Interviewer: How does a small protein grip a site where greasy and aromatic side chains lie among lysines and arginines? The target is a bacterial MerR family transcriptional regulator.

Its sequence is: MIVSEVAKAAGVSADVVRYYSRIGLLNPGRNPDNGYREYTPQDVVRVSFIRKAKWLGFTLKDVKTILEKADSGESPCGEVRRIITERLQENQQRLDRLNEIQERMERAAESWALLSDSAPGDESICGLIDELACNEEMLDLCAAHKF

The starting minibinder is: GFNFEALVSFSFFDEEAFKRLKAYIEELIERNSGNPKLKKRLEEIKNSAPYYDADVIAYMLLTFVAENLPEDWEEEKKKILEAAGLQ

Designer: It has to cover the nonpolar surface while leaving those charges paired or in water. Every structure and every effect on binding here comes from computation rather than experiment. The starting design has no reliably predicted position on the target.

Interviewer: Is binding lost with F2L/F13W/Y59I?

Designer: Yes, predicted binding declines. Two loop phenylalanines and a helix 4 tyrosine change together, but neither design docks convincingly, so contacts can't explain it.

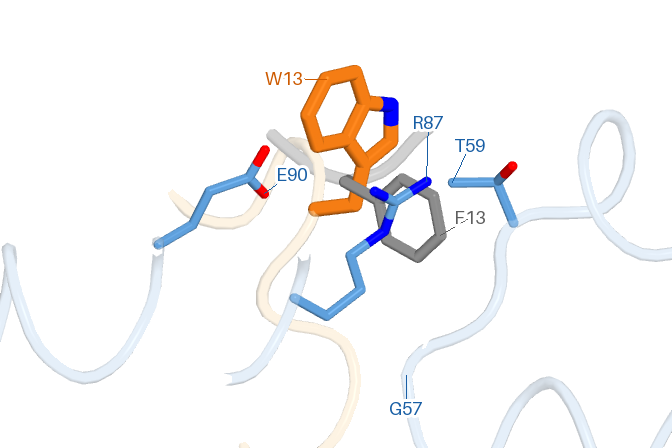
F13W, with the old binder overlaid on the new pose, shows the old side chain in gray, the new in orange, and target Gly57, Thr59, Arg87 and Glu90 in blue. Dashes in these pictures mark polar contacts in a single prediction; the discussion ignores those that don't recur across predictions.

Interviewer: Assume F12D/Y59D is introduced. Is binding predicted to drop?

Designer: Yes, it's predicted to drop. Acids replace aromatic rings in a loop and helix 4, with no dependable structure to show which matters.

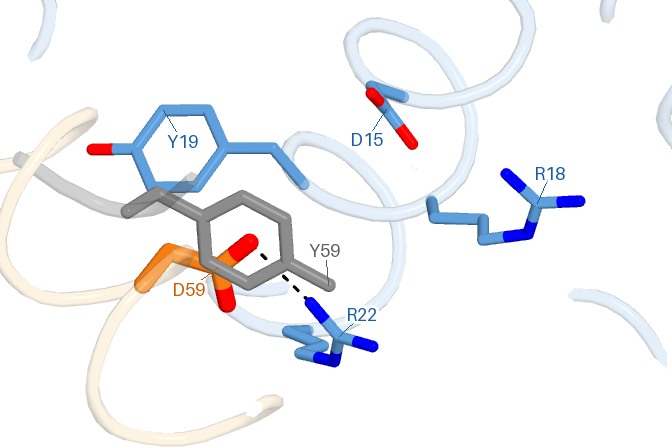
Y59D is shown with target Asp15, Arg18, Tyr19 and Arg22.

Interviewer: What would you expect from F4W/F12I/V56K?

Designer: Weaker binding, likely. Helix 1 gets a larger ring, the loop loses one, and helix 4 gains a positive charge. The placement remains uncertain.

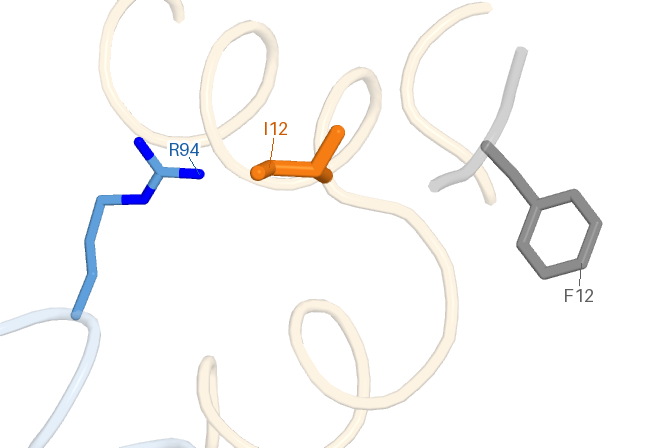
F12I is shown with target Arg94, the old binder overlaid on the new pose.

Interviewer: Is binding lost with E5K/F12P/D55G?

Designer: Yes, it declines in the prediction. This reverses a helix 1 charge, stiffens the loop and removes a helix 4 acid, again without trustworthy contacts.

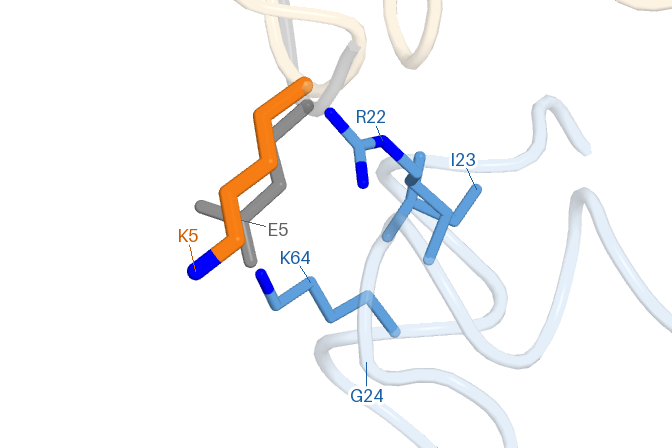
E5K is shown with target Arg22, Ile23, Gly24 and Lys64.

Interviewer: Suppose D53N is introduced. Does predicted binding drop?

Designer: Yes, it's predicted to fall. A loop acid becomes a similarly sized neutral amide, though the docking is too unsettled to supply a reason.

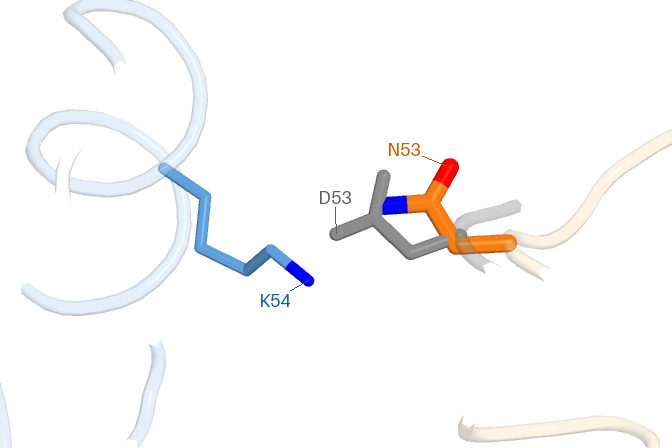
D53N is shown with target Lys54.

Interviewer: What would you expect with D53E/Y59E?

Designer: Expect weaker binding. The loop acid lengthens and helix 4 trades a ring for another acid. No reliable contacts account for the result.

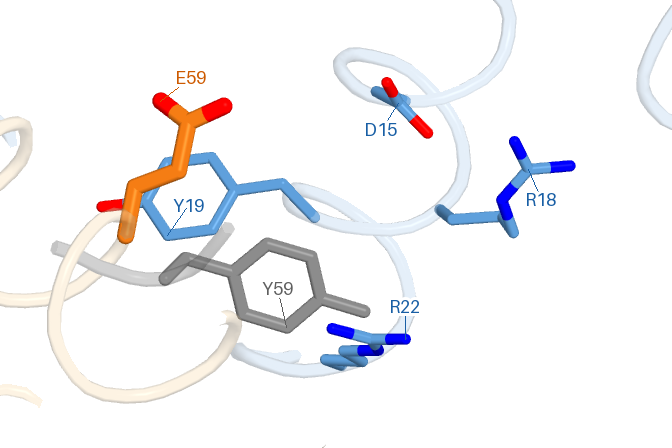
Y59E is shown with target Asp15, Arg18, Tyr19 and Arg22.

Interviewer: Does V8E cost binding?

Designer: Yes, modelled binding declines. A nonpolar helix 1 residue becomes charged, and the binder still finds no clear seat. The start remains the best design so far.

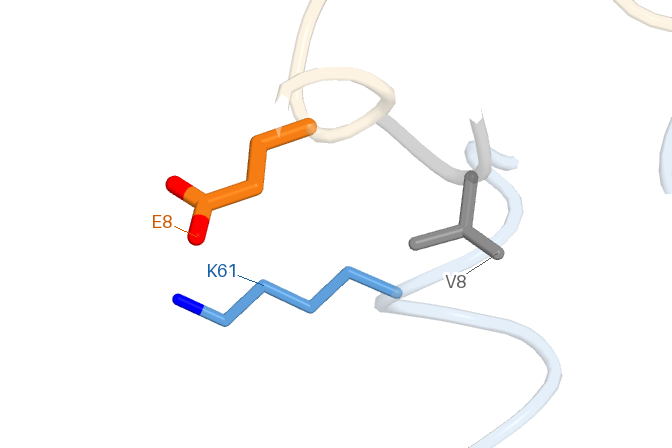
V8E is shown with target Lys61, the old binder overlaid on the new pose.

Interviewer: Assume V8M is introduced. Is binding predicted to drop?

Designer: No, it's predicted to rise, making this the best design so far. The binder now has a credible position. Its Met8 rests against target Ile23, Leu60, Lys61 and Lys64, and forms backbone-to-backbone hydrogen bonds with Leu60 and Lys61. Methionine is long, flexible and nonpolar, so it plausibly reaches hydrophobic surface, including the lysines' carbon stems, that valine can't reach and glutamate suits poorly.

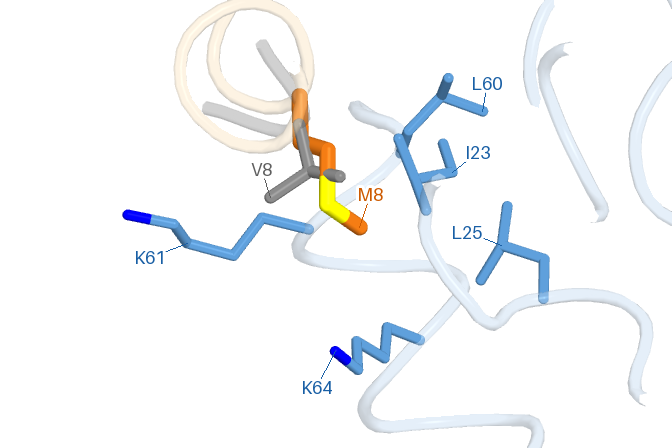
V8M is shown with target Ile23, Leu25, Leu60, Lys61 and Lys64.

Interviewer: What would you expect from adding D55E/M60R?

Designer: Expect much weaker binding, and the docking becomes uncertain. Beforehand, on helix 4, binder Asp55 hydrogen-bonds to target Tyr19 and forms a salt bridge with target Lys54, while binder Met60 lies against target Asp15. A longer acid may misalign those bonds, or arginine may fit badly despite the nearby negative charge. The two mutations can't be separated.

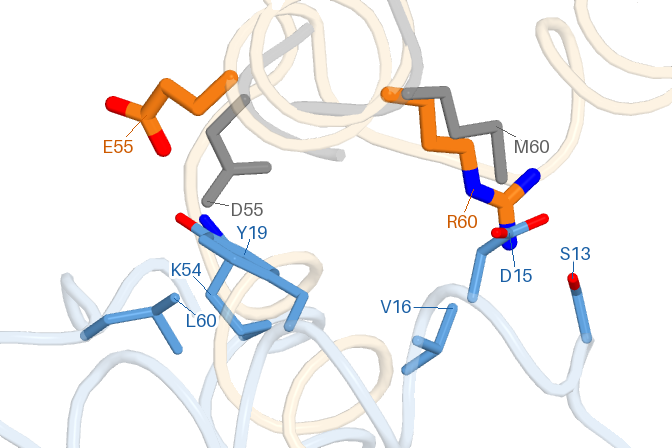
D55E/M60R, overlaid on the earlier design's pose, is shown with target Asp15, Val16, Tyr19 and Lys54.

Interviewer: Is binding lost with M8Q?

Designer: Yes, predicted binding declines, and the well-defined placement goes too. Glutamine has roughly methionine's length but a polar tip, suggesting that the patch around target Ile23 and Leu60 needs hydrophobicity as well as reach. Binder Met8 stays.

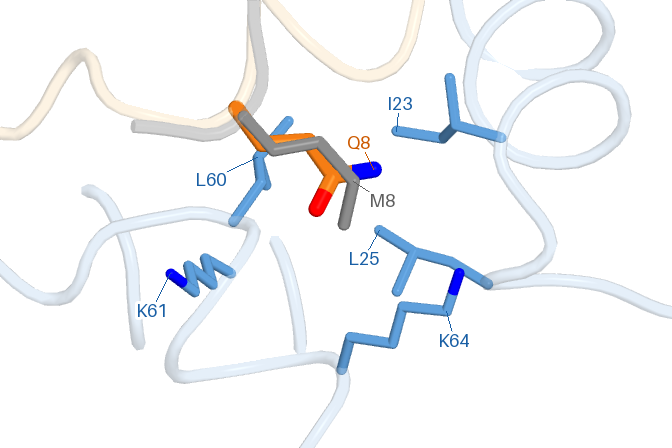
M8Q is shown with target Ile23, Leu25, Leu60, Lys61 and Lys64.

Interviewer: Suppose F4Y/F12P is introduced. Is binding predicted to drop?

Designer: No, it's predicted to rise, and both mutations carry forward. On helix 1, binder Tyr4 keeps phenylalanine's contact with target Arg22 and adds a hydrogen bond to it. In the loop, binder Phe12 grazes target Lys54 and Gly57, whereas proline grazes Thr59. Binder Glu5 loses its salt bridge to target Lys64. The new hydroxyl or a stiffer loop could help, though F12P also appears in an earlier losing variant.

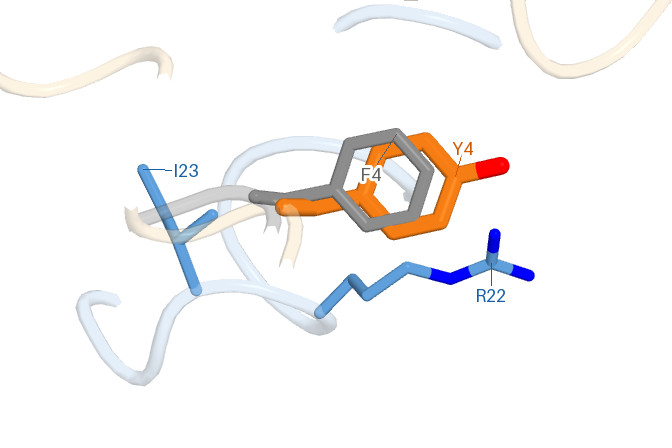
F4Y is shown with target Arg22 and Ile23.

Interviewer: What would you expect from T63V?

Designer: Expect roughly unchanged binding, so it isn't kept. Threonine and valine have similar shapes, and at this helix 4 position either only brushes target Arg22. The hydroxyl seems to matter little.

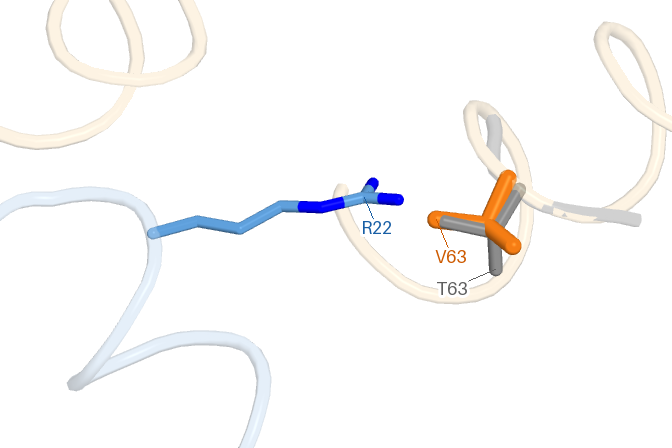
T63V is shown with target Arg22.

Interviewer: Is binding lost with F13W/I25V/Y51K?

Designer: No, the prediction is a gain, and this becomes the best design so far. Binder Phe13 only skims target Asn91 and Arg94, whereas Trp13 lies against target Trp55 and hydrogen-bonds to its backbone. Binder positions 25, in helix 2, and 51, in a loop, make no consistent contact before or after.

Elsewhere, binder Met8 adds contact with target Leu25 and recovers its backbone hydrogen bonds. Binder Ser9 loses a hydrogen bond to target Lys61, and binder Tyr52 lets go of target Ser13. Tryptophan's broad ring and hydrogen-bond donor offer a plausible explanation, but no variant isolates F13W, and it also appears in an early losing combination.

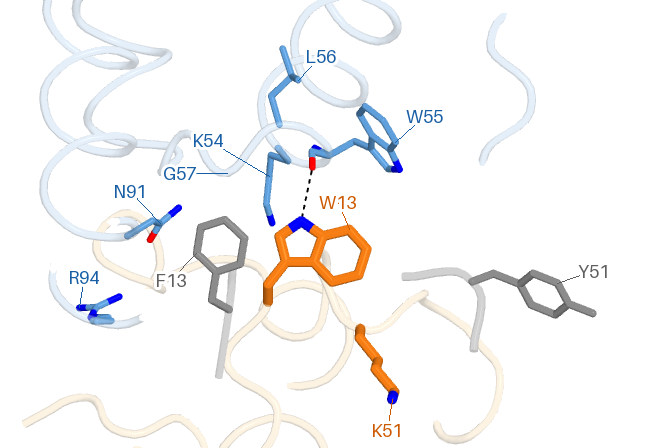
F13W/Y51K is shown with target Lys54, Trp55, Asn91 and Arg94.

Interviewer: Assume Y4F/M8S/Y52L is introduced. Is binding predicted to drop?

Designer: Yes, it's predicted to drop sharply. Binder Phe4 still meets target Arg22. Binder Ser8 keeps the backbone bonds and contact with target Leu60 and Lys61, but loses Ile23, Leu25 and Lys64. Binder Tyr52, in a loop, covers target Lys54 and Trp55, while leucine merely grazes target Ser13 and Val16. Lost packing at two places is the likely cause, with their shares unknown.

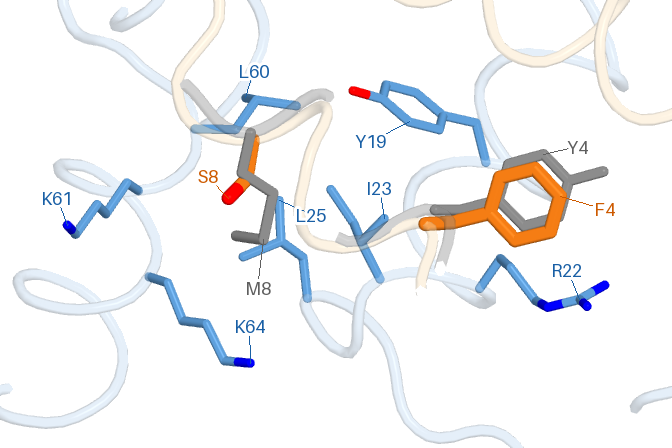
Y4F/M8S is shown with target Arg22, Ile23, Leu25, Leu60, Lys61 and Lys64.

Interviewer: What would you expect from W13H/P50N?

Designer: Expect about the same binding, so neither is kept. Binder His13 retains the hydrogen bond to target Trp55's backbone but not the packing, hinting that the bond matters more than ring size. Binder loop position 50 has no lasting contact either way, and binder Tyr52 swaps packing against target Lys54 for a hydrogen bond from its own backbone, which might compensate.

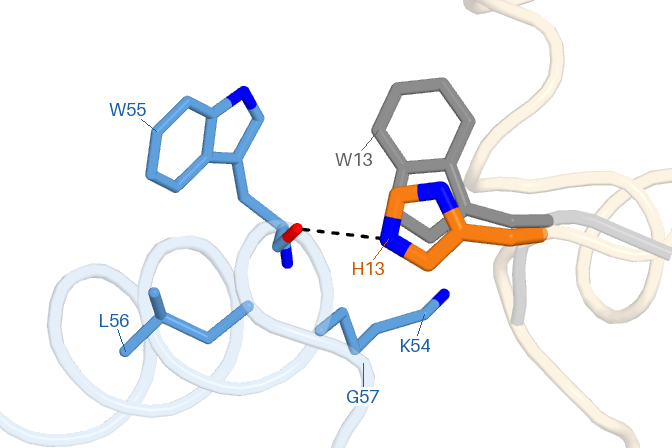
W13H is shown with target Lys54, Trp55, Leu56 and Gly57.

Interviewer: Is binding lost with L7I/S9T?

Designer: Yes, predicted binding declines steeply. Binder position 7 still rests on target Tyr19, and position 9 still brushes target Thr59, now also Lys61. Binder Trp13 gains target Leu56 and Gly57, but binder Glu5, Met8 and Tyr52 lose their packing against target Ile23, Leu25 and Lys54, respectively. The local contacts hardly explain so large a fall. Both new residues branch near the backbone, which may strain helix 1.

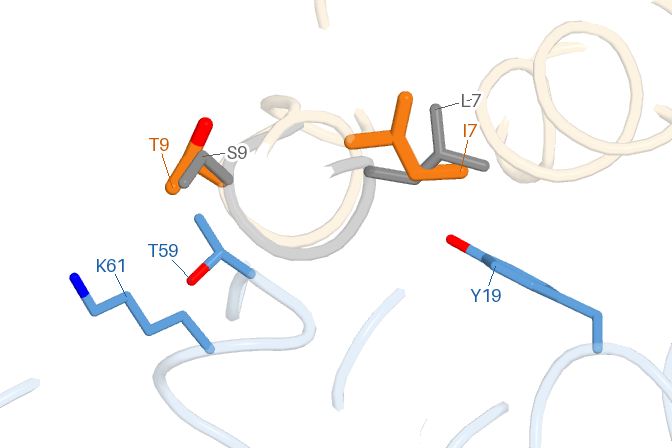
L7I/S9T is shown with target Tyr19, Thr59 and Lys61.

Interviewer: Which design comes out best overall?

Designer: The one carrying F4Y/V8M/F12P/F13W/I25V/Y51K. It's predicted to bind far better than the start, with a confidently modelled interface.

Its sequence is: GFNYEALMSFSPWDEEAFKRLKAYVEELIERNSGNPKLKKRLEEIKNSAPKYDADVIAYMLLTFVAENLPEDWEEEKKKILEAAGLQ

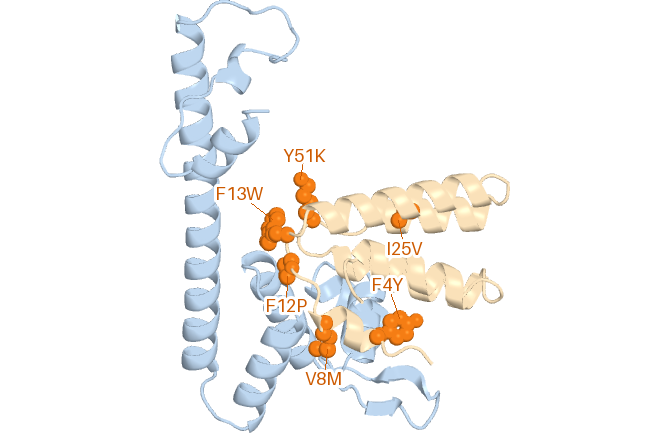
The whole final complex shows the target in pale blue and the binder in pale orange, with side chains that differ from the start as orange spheres.

Interviewer: So what does this target want from a binder?

Designer: The predictions most clearly favor a long, nonpolar side chain at binder position 8, reaching target Ile23, Leu25 and Leu60 while its backbone bonds to Leu60 and Lys61. With less certainty, they favor tyrosine at binder position 4 against target Arg22, a hydrogen-bonding ring at 13 beside target Trp55, and tyrosine at 52 over target Lys54 and Trp55. Binder Pro12 fits against target Gly57 through Thr59.

The favored design also pairs charges: binder Asp53 with target Arg51 and Lys54, binder Asp55 with that same lysine, and binder Arg41 with target Asp15. Binder Leu7, Val56 and Tyr59 surround target Tyr19.

The predictions argue against short or polar side chains at binder position 8 and against neutralizing binder Asp53. From combined mutations only, they also discourage replacing binder Tyr52 or Tyr59, altering Asp55 and Met60 together, and flanking Met8 with isoleucine and threonine.